Student: The target is pyrroloquinoline quinone biosynthesis protein PqqD from Micrococcales.

Target sequence: MNAAYRPGPDTGVTVSDDGLSVYVARLPGGPLVVLDGAAALIWVEATTGPATGWVSRVADAVGQAEDAIAADVTAFVADLRARELLQPLAQDESARGTEPA

Starting minibinder: SLKELEKIRKEFEKSPEEAEEVMEQLKKAYEVVKPKVEEREREAGPPSLGGLPFAVYVFPIKPGATSPKEIVESVLEEMEEFLKQ

Structure prediction before any mutation:
Amino acid sequence: MNAAYRPGPDTGVTVSDDGLSVYVARLPGGPLVVLDGAAALIWVEATTGPATGWVSRVADAVGQAEDAIAADVTAFVADLRARELLQPLAQDESARGTEPA
Amino acid sequence: SLKELEKIRKEFEKSPEEAEEVMEQLKKAYEVVKPKVEEREREAGPPSLGGLPFAVYVFPIKPGATSPKEIVESVLEEMEEFLKQ
């Protein structure tokens, strides 16, 4: 089981007791970023759900077609990556490199 | 012994307990300010994604705050300033 992303280096993550909020911070420099609602959902699916279909699962949870939210999800992920809170997992490159032709 | 070498290796690794403790303290601090955040959100207009609530709040950490205590104090200061507004 491989997620599409993992938390960035030196990044602390915790989840609220009710599971509806995610707290992330790159330590020590920060910032603390608090994710509520759909933002928390995106984080969880991106980092813990299977990579296959993860945006579709977000779309299903928010009651929208994937096409309706895809641009917003992409922009949000890009912002988290720019803050170094997310990094892509290299499973696609690793899988391709480990299969001899 | 190999067990002693393994203990030394674990002690030299960055302690996940420090990061975990910092994050727990930041979570507790945010929970104190959360009602004010929600009040401010209603006044400013709620952010949304695909028609669902979508909320991202950013609290800077001061440059130079590197220890767990310094990091927590820096974010508490930001949250206290938020409460005054």
């Amino acid at each position: 089981m491989n997620a599409a992303y993992r938390p960035g280096p030196d990044t602390g993550v915790t989840v609220s007791d009710d599971g509806l909020s995610v707290y992330v911070a790159r330590l020590p420099g920060g910032p603390l970023v608090v994710l509520d609602g759909a933002a928390a959902l995106i984080w969880v699916e991106a980092t813990t759900g299977p990579a296959t279909g993860w945006v579709s699962r977000v779309a299903d949870a928010v009651g929208q077609a994937e096409d309706a939210i895809a641009a917003d999800v992409t922009a949000f992920v890009a912002d988290l990556r720019a803050r170094e809170l997310l990094q892509p997992l290299a499973q696609d490159e690793s899988a391709r490199g480990t299969e001899p032709a | 012994s190999l067990k002693e070498l393994e203990k030394i290796r674990k002690e030299f690794e960055k302690s996940p307990e420090e990061a975990e403790e910092v994050m727990e303290q930041l979570k507790k601090a945010y929970e104190v300010v959360k009602p004010k955040v929600e009040e401010r959100e209603r006044e400013a207009g709620p952010p949304s994604l695909g028609g669902l609530p979508f909320a991202v709040y950013v609290f800077p950490i001061k440059p130079g705050a590197t220890s767990p205590k310094e990091i927590v104090e820096s974010v508490l200061e930001e949250m206290e300033e938020f409460l005054k507004q």

All structures and binding changes here are computed predictions, unconfirmed by measurement.

Compared with the starting design, does the binder substitution p.Phe59Met improve binding?

Tutor: No, predicted binding declines. Binder Phe59, in the first strand, makes a backbone hydrogen bond with target Leu32 and rests against target Leu32 and Val34. Methionine keeps the Leu32 interactions but loses Val34, and binder Ile61 loses contact with target Gly29. The flexible chain probably covers this nonpolar surface less well than the ring. The start remains the working design.

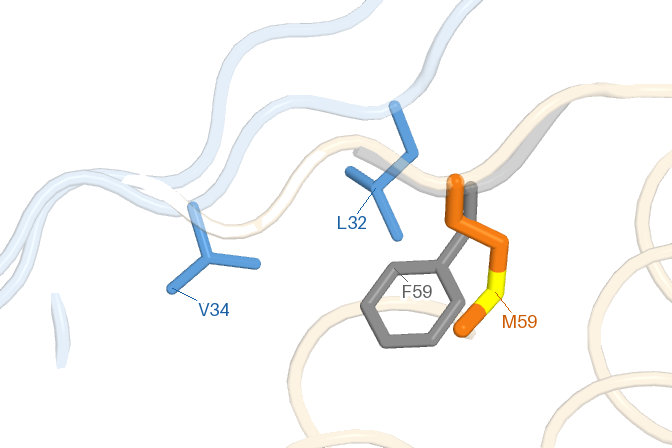
The p.Phe59Met site with target Leu32 and Val34, showing the old side chain in gray, the new one in orange and target residues in blue. Only one of the repeated predictions is pictured each time, with dashes for its possible hydrogen bonds; the text counts only contacts that most of the models share.

Student: Would you estimate that p.Phe54Asn improves, impairs or maintains binding?

Tutor: It likely maintains it. Binder Phe54, on the same strand, touches target Ala38, Ala39 and Phe76, whereas asparagine reaches only Ala39. Nearby, binder Leu49 trades target Ala38 for Phe76, and binder Leu52 picks up target Ile69, which may compensate. The working design keeps Phe54.

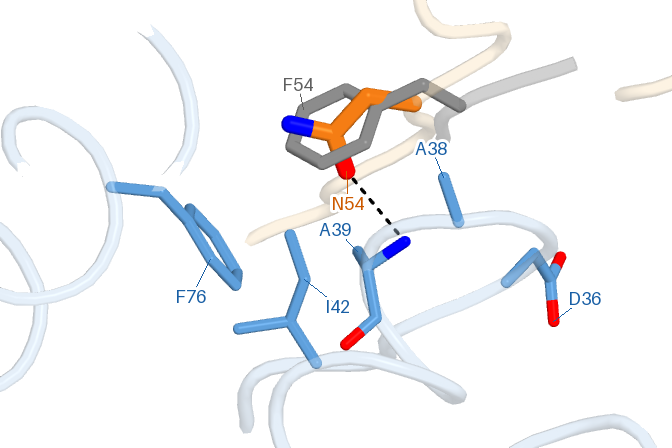
The p.Phe54Asn site with target Asp36, Ala38, Ala39, Ile42 and Phe76.

Student: Is the p.Glu6Lys variant likely to gain or lose affinity?

Tutor: Likely neither; predicted affinity holds. Position 6 is in the binder's first helix, and neither residue makes lasting contact with the target, which probably explains why reversing the charge matters so little. Glu6 stays.

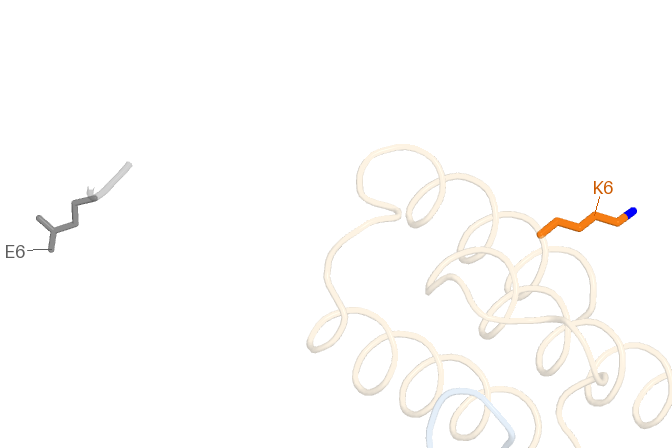
The p.Glu6Lys site, with the old binder laid onto the new pose and no target residue close enough to draw.

Student: Weaker or stronger: the binder with p.Ala55Phe?

Tutor: Neither, as modelled. Binder Ala55 pairs its strand backbone with that of target Asp36. Phenylalanine preserves that hydrogen bond and also leans against Asp36, but a nonpolar ring presumably gains little beside a charged residue. Ala55 stays.

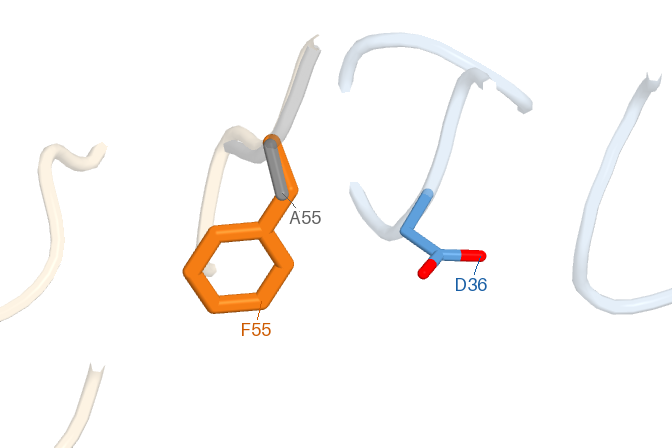
The p.Ala55Phe site with target Asp36.

Student: Does p.Met23Val bind better than the working design?

Tutor: No, predicted binding is on a par. From the binder's second helix, Met23 spreads over target Gly12, Thr14, Tyr23, Val24 and Ala25. The shorter valine gives up Val24 and Ala25 while holding the rest, suggesting that the extra reach contributes little. Met23 is retained.

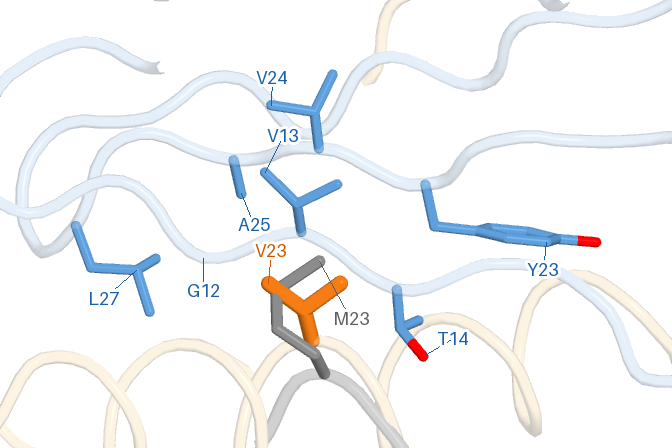
The p.Met23Val site with target residues including Gly12, Thr14, Tyr23, Val24 and Ala25.

Student: Do you expect p.Leu26Lys to improve, impair or maintain binding?

Tutor: I expect it to impair binding severely. Binder Leu26, also in the second helix, makes a hydrophobic contact with target Leu32. The lysine variant cannot be placed reliably on the target, so its contacts are unknown. One plausible cause is the cost of burying a charge against a nonpolar side chain. Leu26 stays.

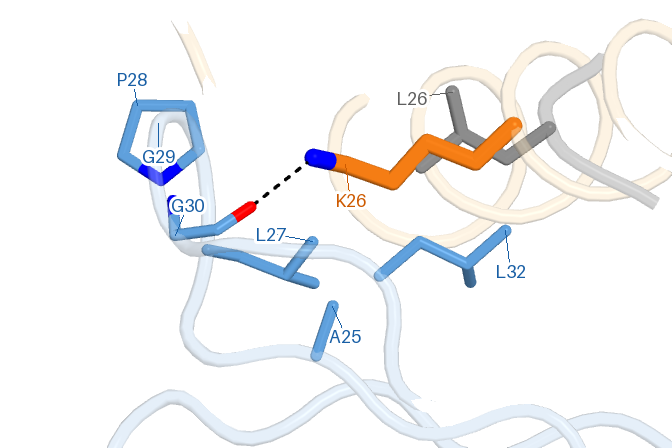
The p.Leu26Lys site with target residues including Ala25, Leu27 and Leu32.

Student: How do you assess p.Tyr57Phe: a gain or a loss of affinity?

Tutor: Neither; affinity is predicted to hold. Both rings at this binder strand position lie against target Val34, and the backbone hydrogen bond to it persists, so the tyrosine hydroxyl seems dispensable. Binder Tyr30 gains a hydrogen bond to target Asp36 without evident benefit. The substitution is not carried forward.

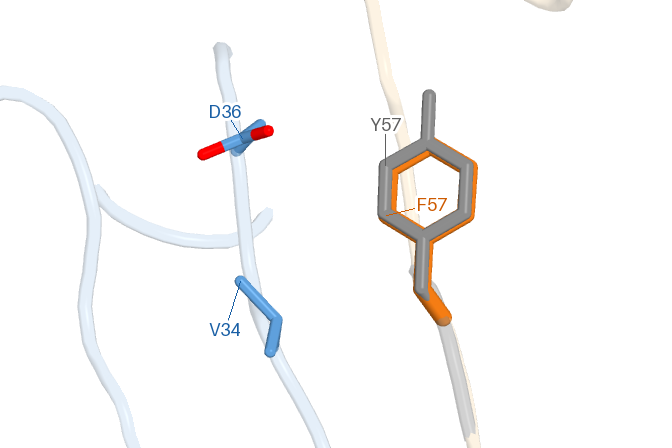
The p.Tyr57Phe site with target Val34 and Asp36.

Student: Is binding weaker or stronger with p.Val58Glu?

Tutor: Stronger, by prediction. Valine at this binder strand position touches target Pro31. Glutamate keeps that contact and adds a salt bridge to Arg83, in a target helix. Its length and negative charge allow a pairing that valine cannot offer, which probably explains the gain. Glu58 enters the working design.

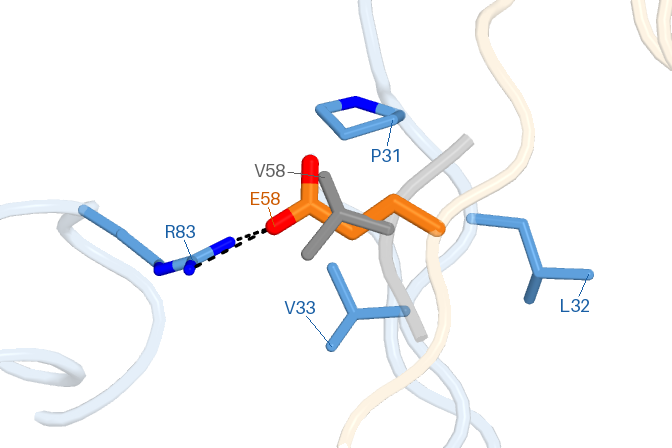
The p.Val58Glu site with target Pro31, Leu32, Val33 and Arg83.

Student: Against this updated working design, does p.Ala65Val improve binding?

Tutor: No, computed binding is about level. Binder Ala65 lies in a loop and only grazes target Pro28. Valine does the same, so its added bulk apparently finds no useful surface. Ala65 stays.

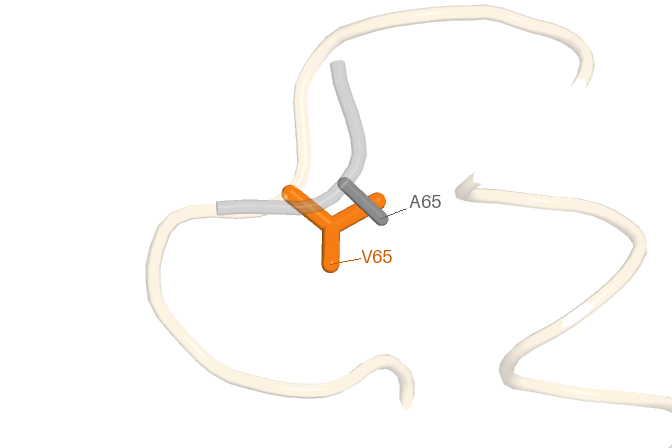
The p.Ala65Val site, with no target residue near enough to draw.

Student: What is your estimate for p.Glu43Arg: binding improved, impaired or maintained?

Tutor: Maintained, the prediction says. This part of the binder's second helix has no persistent contact with the target with either residue, so the new positive charge seems to have no partner there. Glu43 stays.

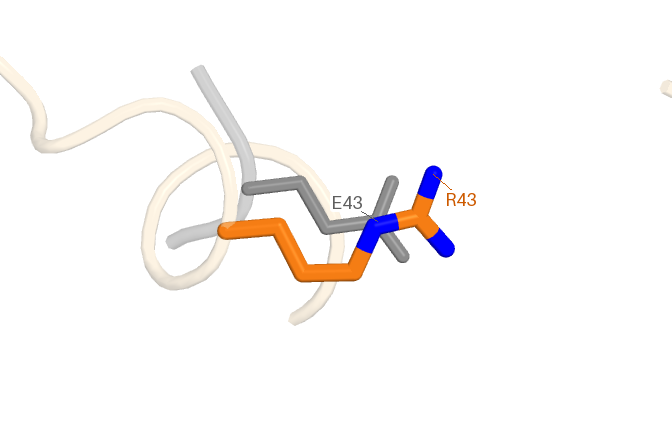
The p.Glu43Arg site, with no target residue within drawing distance.

Student: Is p.Phe59Leu likely to gain or lose affinity?

Tutor: It is predicted to lose a great deal. In the working design, binder Phe59 touches target Leu32 and hydrogen-bonds to its backbone. Leucine does both too, so the contacts do not explain the drop. Together with the methionine variant, this suggests that the ring's size or shape matters beyond hydrophobicity. Phe59 stays.

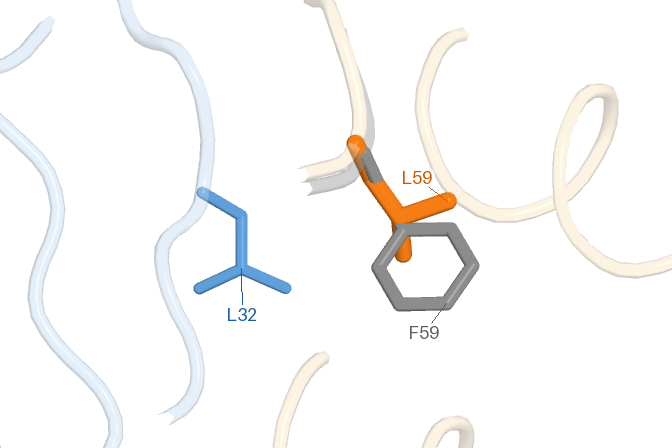
The p.Phe59Leu site with target Leu32.

Student: Weaker or stronger: the binder with p.Tyr57Asn?

Tutor: Stronger, as computed. Asparagine gives up the ring's contact with target Val34 but retains the backbone hydrogen bond, and binder Lys34 gains a salt bridge with target Asp36. A small polar residue may let that charged pair form where tyrosine and phenylalanine do not. Asn57 joins Glu58 in the working design.

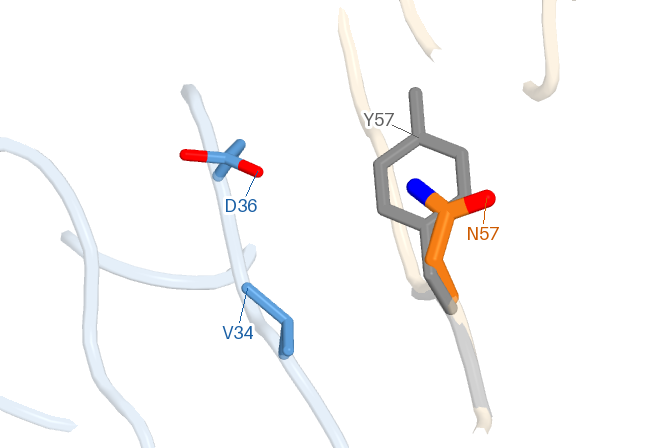
The p.Tyr57Asn site with target Val34 and Asp36.

Student: Does p.Leu52Ser improve on that working design?

Tutor: No, predicted binding declines. Leu52, in a binder loop, sits against target Val62, whereas serine meets target Phe76 instead. Binder Pro53 loses its backbone hydrogen bond with target Ala38, and binder Leu49 and Glu58 lose target Asp72 and Pro31, respectively. New contacts from binder Pro53 and Phe54 to target Asp72, and from Phe54 to target Ile42, apparently fail to compensate. The loop may need a hydrophobic anchor, and Leu52 stays.

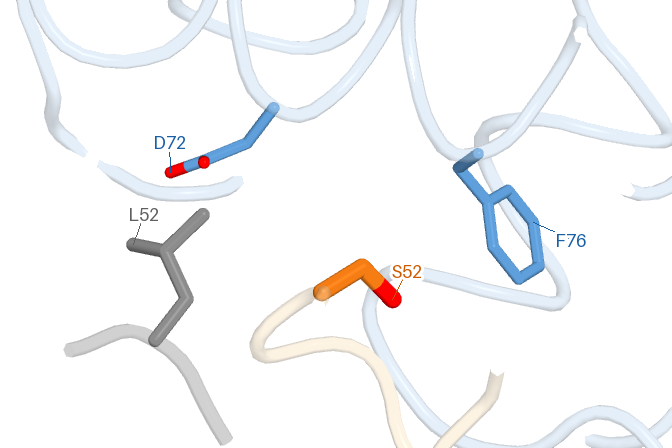
The p.Leu52Ser site with target Asp72 and Phe76, the old binder laid onto the new pose.

Student: Would p.Leu52Ile improve, impair or maintain binding?

Tutor: It is expected to maintain it. Isoleucine, like leucine, nestles against target Val62. That fits the idea that this loop position needs nonpolar bulk, which serine lacks, while tolerating different branching. The working design keeps Leu52.

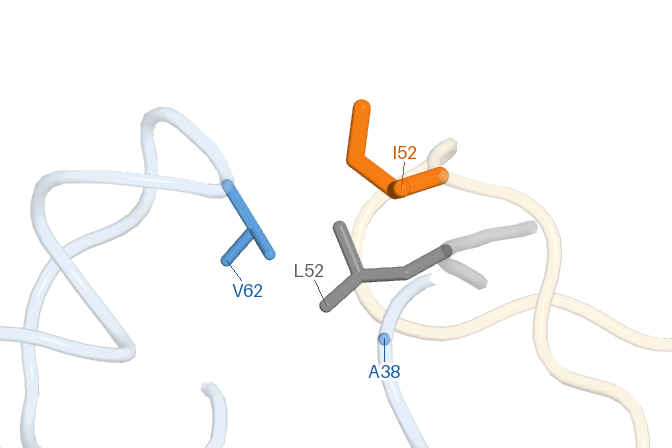
The p.Leu52Ile site with target Ala38 and Val62, the old binder laid onto the new pose.

Student: Should the p.Ile61Leu variant gain or lose affinity?

Tutor: It loses heavily in the prediction. Binder Ile61 is a loop residue lying against the target's loop at Gly29 and Gly30. Leucine touches the same glycines, although binder Glu58 slips off target Pro31. That hardly accounts for so large a loss. Glycines expose the backbone to close approach, so exact side-chain shape may matter here. Ile61 stays.

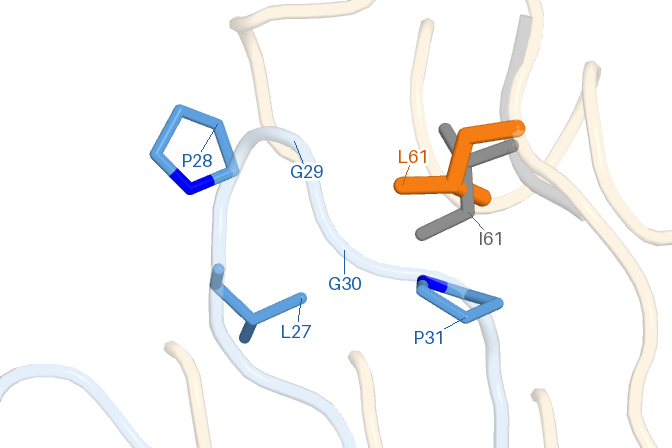
The p.Ile61Leu site with target Leu27, Pro28, Gly29, Gly30 and Pro31.

Student: Weaker or stronger with p.Phe59Asn?

Tutor: Much weaker, as modelled. Asparagine keeps the backbone hydrogen bond to target Leu32 but loses the ring's packing against it. The salt bridge from binder Lys34 to target Asp36 also disappears, as does the contact between binder Glu58 and target Pro31. Since methionine and leucine also fall short, the ring may help seat the surrounding interface. Phe59 stays.

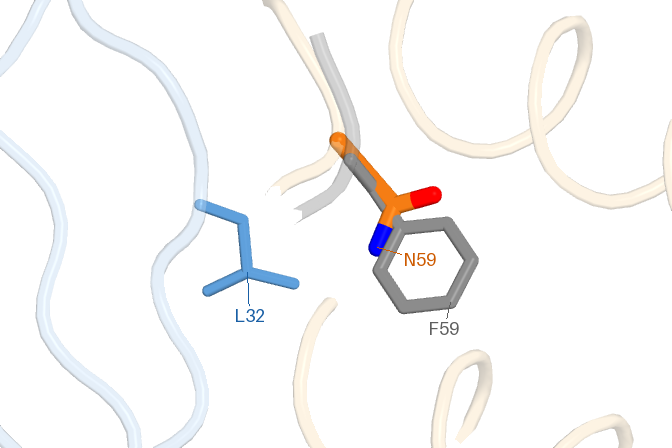
The p.Phe59Asn site with target Leu32.

Student: Compared with the working design, does p.Lys34Arg improve binding?

Tutor: Yes, predicted binding improves. From the second helix, binder Lys34 hydrogen-bonds to target Ser21 and forms a salt bridge with target Asp36. Arginine keeps both and adds a hydrogen bond to target Tyr23. Its broad guanidinium group can engage several partners at once, which probably outweighs binder Phe59 losing its packing against target Leu32. Arg34 is carried forward.

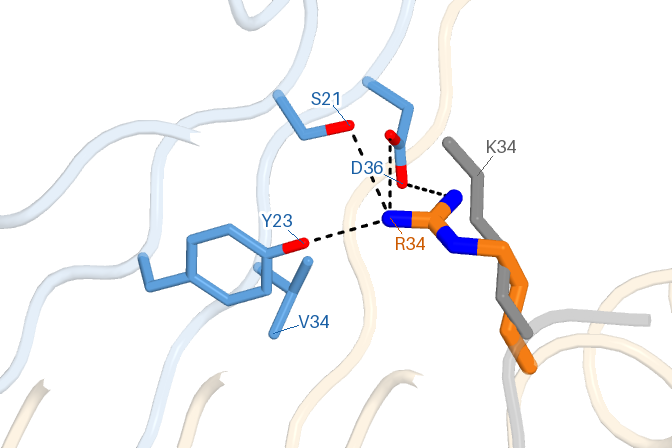
The p.Lys34Arg site with target Ser21, Tyr23, Val34 and Asp36.

Student: Do you estimate that p.Asn57Met improves, impairs or maintains binding?

Tutor: It impairs predicted binding sharply. Both residues make the backbone hydrogen bond with target Val34, so the differences lie elsewhere. Binder Gly51 loses its backbone hydrogen bond with target Val62, and binder Leu52 and Glu58 part from target Ala38 and Pro31, respectively, although binder Phe59 settles back against target Leu32. A longer, nonpolar side chain may unsettle the strand and preceding loop, consistent with asparagine also outranking the bulky tyrosine. Asn57 stays.

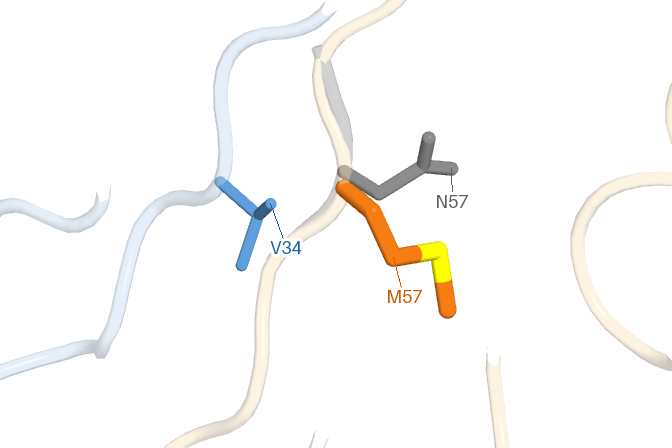
The p.Asn57Met site with target Val34.

Student: Is p.Ile71Leu likely to gain or lose affinity?

Tutor: A large loss is predicted. Ile71, in the binder's third helix, presses against target Leu27 and Pro28, while leucine holds only Pro28. Binder Thr66 loses target Pro28, binder Glu58 loses target Pro31, and the backbone bond from binder Gly51 to target Val62 breaks. A new contact between binder Val75 and target Leu32 seems insufficient to offset this. Isoleucine's branching near the backbone probably fits this target loop better, and Ile71 stays.

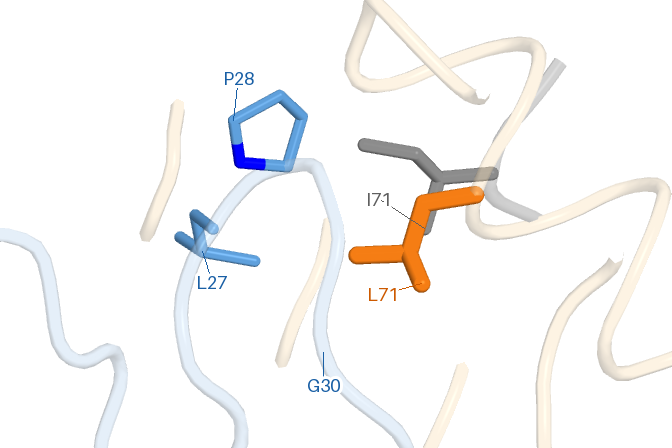
The p.Ile71Leu site with target Leu27, Pro28 and Gly30.

Student: Which design ranks best overall?

Tutor: The one carrying p.Val58Glu, p.Tyr57Asn and p.Lys34Arg. It is predicted to bind far better than the start, and its interface is modelled with confidence.

Its sequence is: SLKELEKIRKEFEKSPEEAEEVMEQLKKAYEVVRPKVEEREREAGPPSLGGLPFAVNEFPIKPGATSPKEIVESVLEEMEEFLKQ

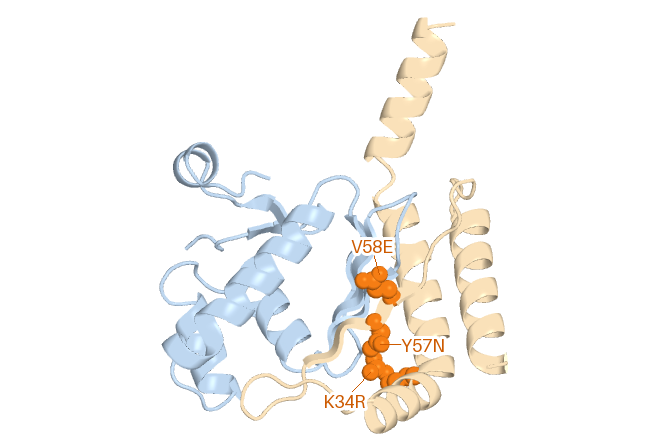
The whole final complex, with the target in pale blue, the binder in pale orange and the side chains that differ from the start as orange spheres.

Student: What does this target want from a binder?

Tutor: The predictions favor a strand whose positions 55, 57 and 59 pair through the backbone with target Asp36, Val34 and Leu32, supported by well-placed polar residues. On the binder, that means glutamate at 58 for target Arg83, arginine at 34 for target Ser21, Tyr23 and Asp36, and a small, polar asparagine at 57.

They also favor particular nonpolar shapes on the binder: leucine at 26 against target Leu32, leucine or isoleucine at 52 against target Val62, and isoleucine at both 61 and 71 along the target loop from Leu27 to Gly30. Phenylalanine is preferred at 59, although its final contacts do not show why.

The substitutions tried at binder positions 6, 23, 43, 54, 55 and 65 make little predicted difference. The ones to avoid, by these predictions, are lysine at 26, serine at 52, methionine at 57, replacements of the ring at 59, and even the seemingly mild exchange of isoleucine for leucine at 61 or 71.